The target is DNA polymerase III subunit chi from Rhodocyclales.

Target sequence: MTEVNCYHDQPDRLTQAVRLAALAWERRKPITFFIPDPARAEAFDKALWANDPLSFIPHCHSNSAEADRTLIIITDNLDVVQQDELLVNLADEVPAGFARYQRLFEIVTRHDDDKATARERMAFYKDRGYPITYRKSN

Starting nanobody, numbered sequentially along the chain: EVQLVESGGGLVQAGESLRLSCAASGSISDFLGTGWYRQPPGKQREGVAAIRSDGSKRYAESVKGRFAISKANAKNTVYLQMNSLRPEDTAVYYCKVVYRNQEYWGQGTQVTVSS

Co-folded model of the target and the binder:
């Protein structure tokens, strides 16, 4: 059953997402980033290129020819991704198909509108009996 | 196993150019990406430029417009063209490649820019 990990009280979602990508790369773990919004996906791609110092964290979109040999995958559709270990949600909705993953990371910022949409997602997981672990940054 | 050999470093005057080369023992088409890093005296290593397998390129702000990364797949080589060099570009320059999800680093080549 998918374990839900919630990083709450974050200053912004992308900073924590980049930290998760860097950690996964250090450990050579496959990780999927669900980002259906194109502007958010572009911002995350730029952040991975520009991580301090200019970090060369290999990644690609799920529609790339290199997807089957790339550990860090960005996608708008979990159905086309072959990974099933680690999932990071960067959407405002529950990702369709999350339940096949071993672990799902949710990132919740201090902003009220982000907390409101996150509250709905966390209620969905709780109501369906998914185990939830809350983590604070730092 | 991948082996990387950097060359092309040296001592130059400000405003001059150098071209660094990184020769790889593996096929470049198998690499997920490659980049150049530098370590200035007494500072931490920092990224300079990167090129992905799809040909997309990124540069540090401090080198944009002066440096150009390229690759020659037939020669198994990645290049860094460094133009309009400044004393602050003085560093040991390293190439890095990613092959089968492992990072491989070259030994480094010294670039010294005098005023």
């Amino acid at each position: 059953m998918t374990e839900v990990n919630c990083y709450h009280d974050q200053p912004d979602r992308l900073t924590q997402a980049v930290r998760l990508a860097a950690l996964a790369w250090e450990r050579r773990k496959p990780i999927t980033f669900f980002i259906p919004d194109p502007a958010r996906a572009e911002a995350f791609d730029k952040a991975l290129w520009a991580n301090d110092p200019l970090s060369f964290i290999p990644h690609c979109h799920s529609n790339s020819a290199e997807a089957d040999r790339t550990l860090i995958i960005i996608t708008d559709n979990l159905d086309v991704v072959q990974q099933d270990e680690l999932l990071v949600n960067l959407a405002d909705e529950v990702p369709a198909g999350f339940a096949r993953y071993q672990r799902l990371f949710e990132i919740v910022t201090r902003h009220d509108d982000d907390k409101a949409t996150a509250r709905e997602r966390m209620a969905f997981y709780k109501d369906r009996g998914y185990p939830i672990t809350y983590r604070k940054s730092n | 196993e991948v082996q990387l050999v950097e060359s092309g470093g040296g001592l130059v005057q400000a405003g001059e150019s150098l071209r660094l080369s990184c020769a790889a023992s593996g096929s470049i088409s198998d690499f997920l990406g490659t980049g150049w890093y530098r370590q200035p005296p007494g500072k931490q290593r920092e990224g300079v430029a990167a090129i992905r397998s799809d040909g997309s390129k990124r540069y540090a702000e401090s080198v944009k417009g002066r440096f150009a990364i390229s690759k020659a797949n037939a020669k198994n080589t990645v290049y860094l063209q460094m133009n309009s060099l400044r004393p602050e570009d003085t560093a040991v320059y390293y190439c890095k490649v990613v092959y089968r999800n492992q990072e491989y680093w070259g030994q480094g080549t010294q670039v010294t820019v005098s005023s």

All structures here are modeled, and every verdict on binding is a prediction drawn from them, not a measurement.

Trial 1 puts methionine in place of Ser56 and serine in place of Arg58, both in the binder's CDR2. The pair is predicted to be damaging. Beforehand, Arg58 rests against target Trp49 and Ser56 only grazes it; afterward, the binder cannot be placed reliably. Losing the long side chain beside that ring may be the cost, though the two mutations are not separated.

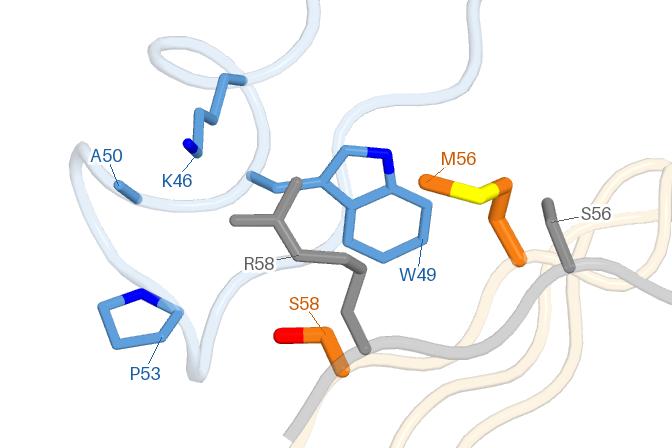
Methionine in place of Ser56 and serine in place of Arg58, with old side chains gray, new ones orange, and target residues, including Trp49, blue. The close-ups each come from a single predicted structure, whose polar contacts are dashed; the text goes by what most predictions agree on, which may be fewer bonds.

Trial 2 returns to the starting design, with lysine in place of Ser53 in CDR2. Predicted affinity falls sharply. Serine hydrogen-bonds to target Glu66, whereas the mutant has no convincing bound arrangement. Lysine could in principle pair with glutamate, but it may be too long for this spot.

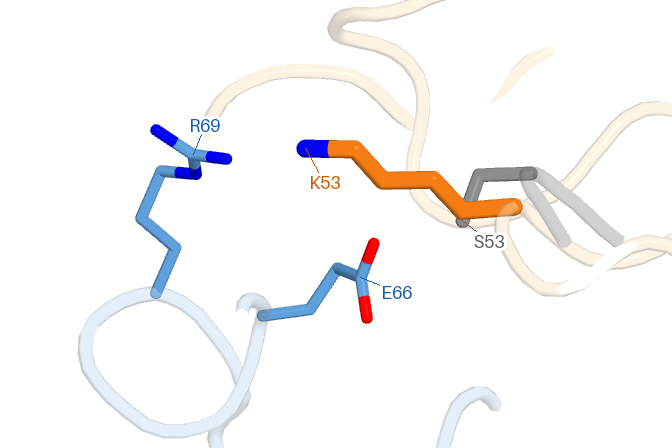
Lysine in place of Ser53, with target Glu66 and Arg69.

Trial 3 combines leucine in place of Gly33 in CDR1 with aspartate in place of Arg100 in CDR3. The result is a better predicted binder and becomes the best design so far. Glycine hardly reaches target Phe56, while leucine lies against both that ring and target Trp49. Binder Leu32 also gains contact with target Thr70. Position 100 has no lasting contact either way, so added hydrophobic packing is a plausible explanation, although neither mutation is tested alone.

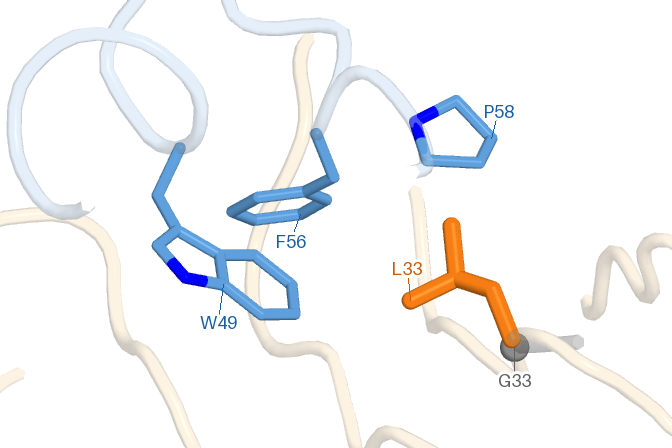
Leucine in place of Gly33, with target Trp49, Phe56 and Pro58.

In trial 4, methionine in place of Asn101 in CDR3 is predicted to destabilize the complex severely. Asparagine makes a backbone hydrogen bond with target Arg28 and leans on target Leu71. With methionine, no dependable structure emerges, which suggests that the loop needs a compact polar residue here.

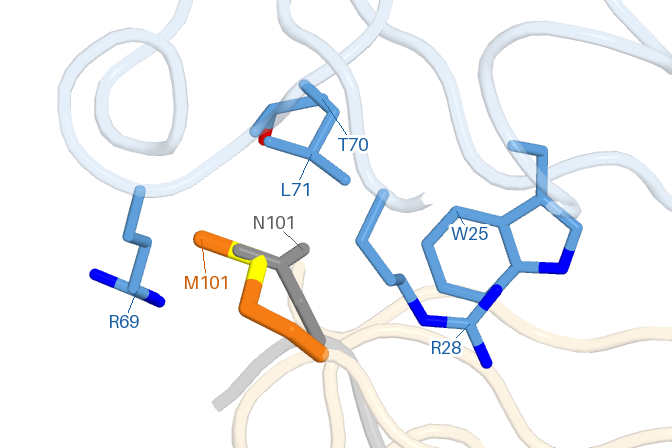
Methionine in place of Asn101, with target Trp25, Arg28 and Leu71.

Trial 5 has leucine in place of both Val98 and Asn101 in CDR3, and the design is much less likely to bind, by the model. Valine sits against target Trp25 and Pro58, and asparagine engages target Arg28 and Leu71. The mutant's contacts are uncertain. Given trial 4, losing asparagine could be enough to explain the drop.

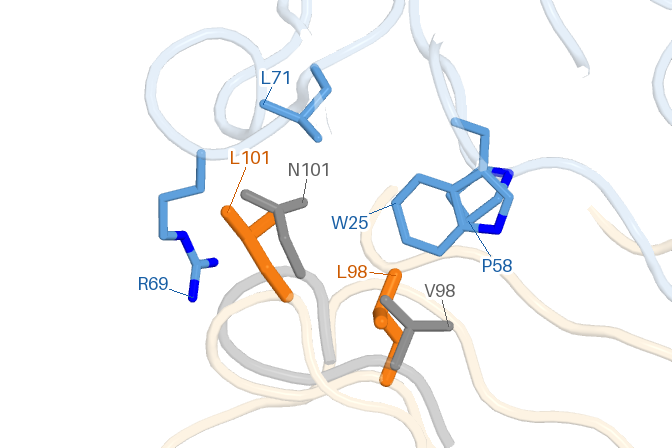
Leucine in place of Val98 and of Asn101, with target Trp25, Pro58 and Leu71.

Trial 6 introduces tyrosine in place of Leu33 in CDR1 and tryptophan in place of Asn101 in CDR3. This is a far poorer predicted binder. The mutations replace residues that meet target Trp49 and Phe56 in one patch and target Arg28 and Leu71 in another, and the model settles on no clear binding mode. Either ring might crowd the interface.

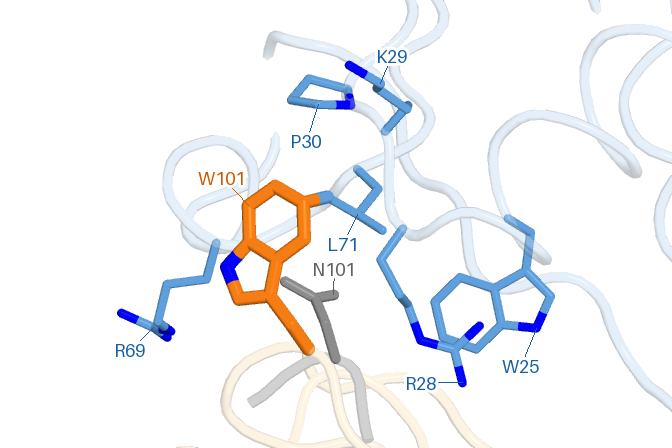
Tryptophan in place of Asn101, with target Trp25, Arg28 and Leu71.

In trial 7, methionine in place of Phe31 in CDR1 is predicted to be tolerated, with no gain, and is not kept. Both side chains merely brush target Arg69, so little seems to depend on this position. Elsewhere, the hydrogen bond from binder Arg52 to target His59 shifts to that residue's backbone.

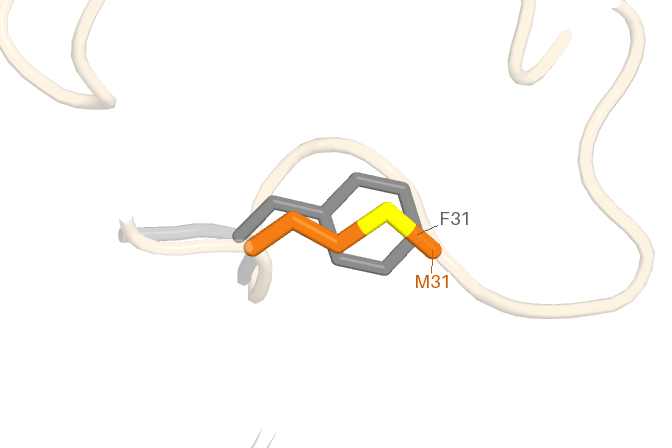
Methionine in place of Phe31, with no target residue near enough to draw.

Trial 8 puts tyrosine in place of Arg52 and asparagine in place of Ser53, both in CDR2. Predicted affinity holds about level, and the best design so far stands. Tyrosine gives up the salt bridge to target Asp45, but stays against target Trp49 and engages target His59 more fully, through packing and hydrogen bonds to its side chain and backbone. Asparagine preserves serine's contacts with target Glu66. Binder Asn101 gains contact with target Trp25, while binder Ala50 parts from target Trp49. The gains and losses appear to cancel.

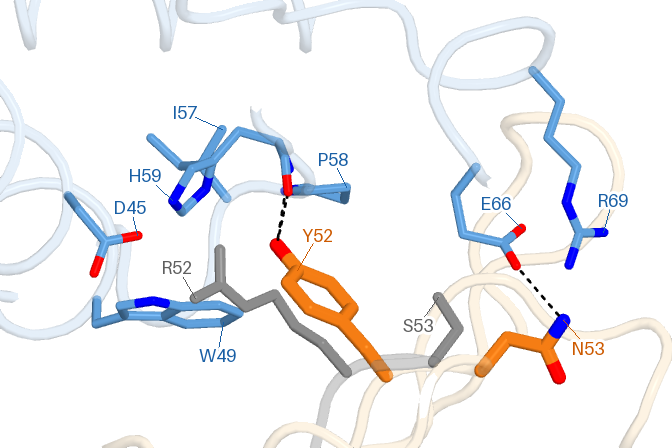
Tyrosine in place of Arg52 and asparagine in place of Ser53, with target Asp45, Trp49, His59 and Glu66.

Trial 9 tests leucine in place of Ala50 in CDR2, which is predicted to destabilize the complex. Both residues touch target Trp49 and Phe56, so the contacts alone do not explain the loss. There may be room for little more than a methyl group beside these rings.

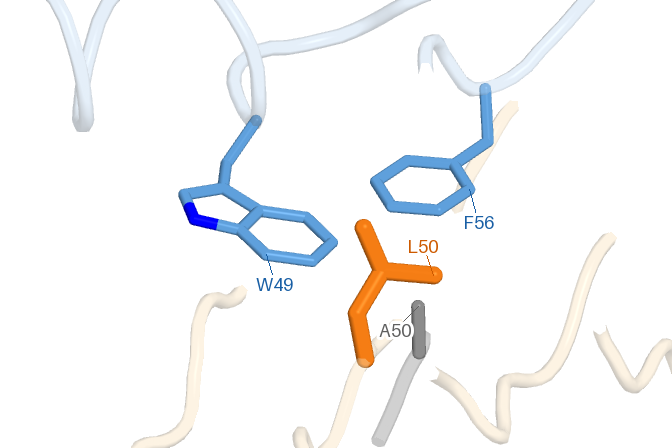
Leucine in place of binder Ala50, with target Trp49 and Phe56.

With glutamate in place of Asn101 in CDR3, trial 10 sees predicted affinity fall steeply. Asparagine's contacts with target Arg28 and Leu71 give way to a complex too uncertain to interpret. A negative charge near arginine might seem attractive, but glutamate's length and charge apparently suit this site poorly.

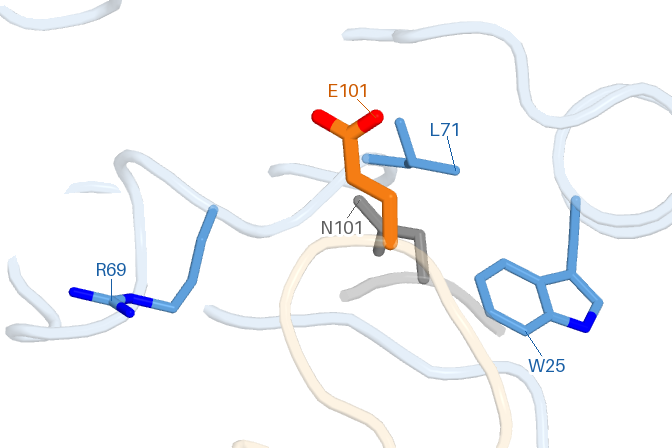
Glutamate in place of Asn101, with target Trp25, Arg69 and Leu71.

Trial 11 puts tyrosine in place of Val98 in CDR3 and yields a poorer predicted binder. Tyrosine still meets target Trp25 and Pro58, but other contacts shift. Binder Leu33 reaches target Pro58, and binder Glu103 forms a salt bridge with target Arg28. Meanwhile, hydrogen bonds vanish between binder Asn101 and target Arg28 and between binder Glu103 and target Trp25, and binder Ser53 no longer packs against target Glu66. The bulky ring seems to disturb more than it adds.

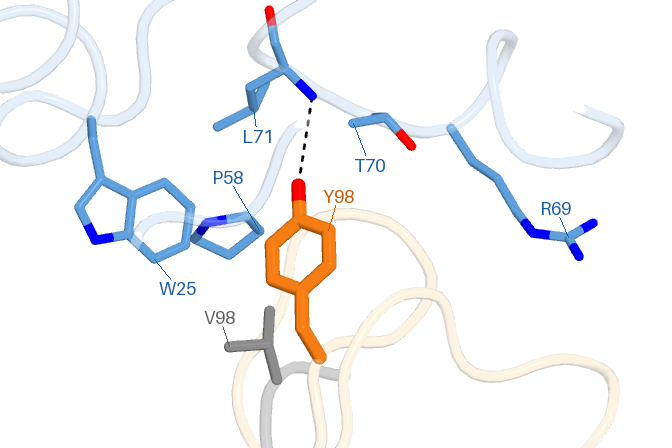
Tyrosine in place of Val98, with target Trp25, Pro58 and Leu71.

Trial 12 pairs aspartate in place of Leu32 in CDR1 with serine in place of Arg52 in CDR2. The combination is predicted to be highly damaging. Leucine nestles against target Pro58, Glu66 and Thr70, while arginine spans target Asp45, Trp49 and His59. The mutant has no trustworthy placement. Aspartate may repel target Glu66, and serine is probably too short to reach arginine's partners; either could be responsible.

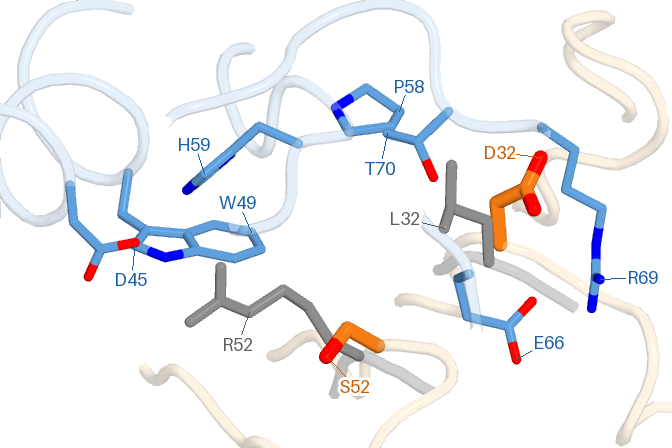
Aspartate in place of Leu32 and serine in place of Arg52, with target Asp45, Trp49, Pro58, His59 and Glu66.

In trial 13, methionine in place of Ala50 in CDR2 makes the design less likely to bind, by the model. Methionine retains alanine's contact with target Phe56 but loses target Trp49, and the backbone hydrogen bond between binder Asp30 and target Arg69 disappears. As with leucine, a larger side chain seems hard to accommodate.

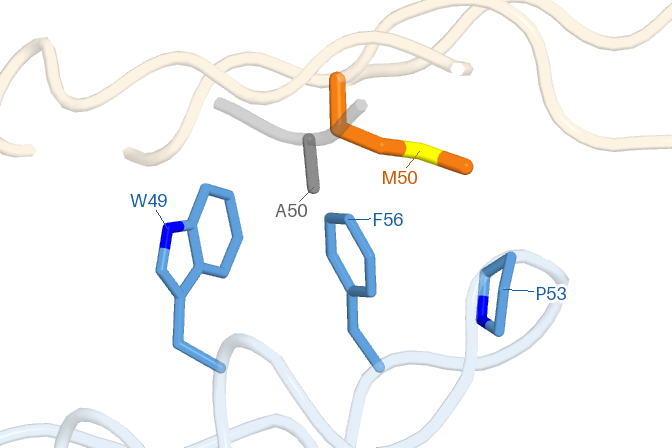
Methionine in place of binder Ala50, with target Trp49, Pro53 and Phe56.

Trial 14 introduces histidine in place of Arg58 in CDR2. It is predicted to stabilize the complex and is carried forward. Arginine, in the design inherited from trial 3, forms a salt bridge with target Asp45 and lies along target Trp49. Histidine drops the salt bridge but both packs against the tryptophan and hydrogen-bonds to it. Engaging that ring appears to matter more here than pairing charges, which also fits trial 1.

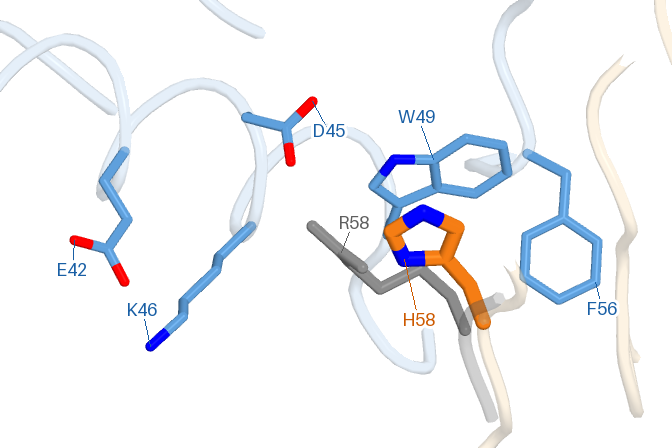
Histidine in place of Arg58, with target Asp45, Trp49 and Phe56.

Trial 15 puts alanine in place of Ser53 in CDR2. Predicted affinity rises, and the mutation is kept. Alanine stays against target Glu66 without serine's hydrogen bond, so no new contact accounts for the gain. That bond may not repay the cost of stripping water from the hydroxyl.

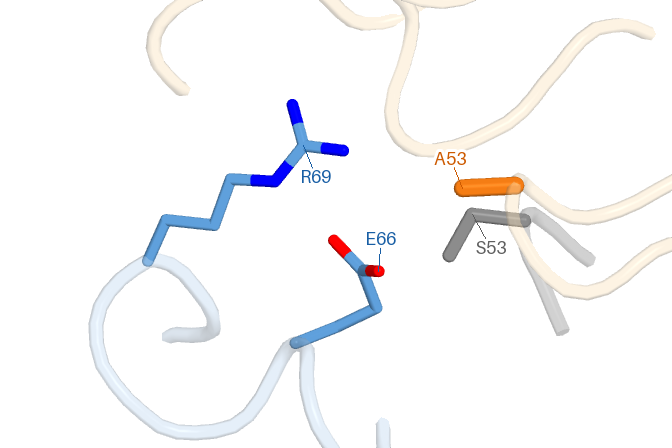
Alanine in place of Ser53, with target Glu66 and Arg69.

The best design overall carries Leu33, Ala53, His58 and Asp100, and is a far better predicted binder than the starting nanobody, with a confidently modeled interface.

Final sequence: EVQLVESGGGLVQAGESLRLSCAASGSISDFLLTGWYRQPPGKQREGVAAIRADGSKHYAESVKGRFAISKANAKNTVYLQMNSLRPEDTAVYYCKVVYDNQEYWGQGTQVTVSS

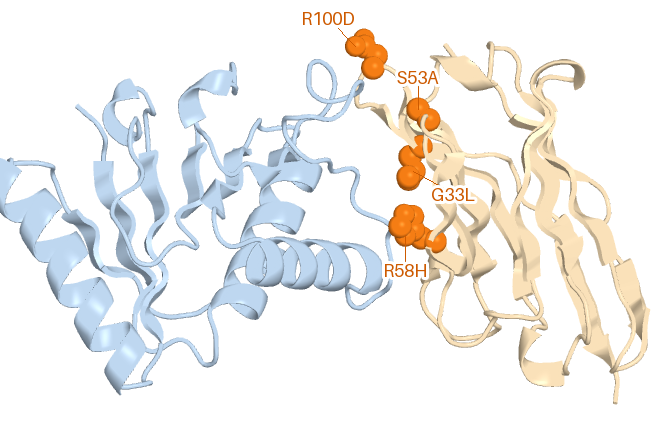
The whole final complex, with the target pale blue, the binder pale orange and side chains that differ from the start as orange spheres.

The predictions favor a binder that covers target Trp49 and Phe56 with closely fitting side chains: leucine at 33, a small alanine at 50 and histidine at 58. Position 52 suits a residue long enough to reach target Trp49 and His59, such as arginine or tyrosine. Beside target Glu66, the model favors hydrophobic Leu32 and small Ala53 on the binder. Around target Trp25 and Arg28, it favors a CDR3 with compact Val98, acidic Glu103 and especially Asn101. Binder Asp30 and framework residues Tyr37 and Gly47 add hydrogen bonds involving backbone atoms, with target Arg69, Ser55 and Leu54 respectively.

The predictions argue against bulk at binder positions 50 and 98, lysine at 53, and short polar residues at 32 and 52 together. Every design tried without Asn101 is a far poorer predicted binder.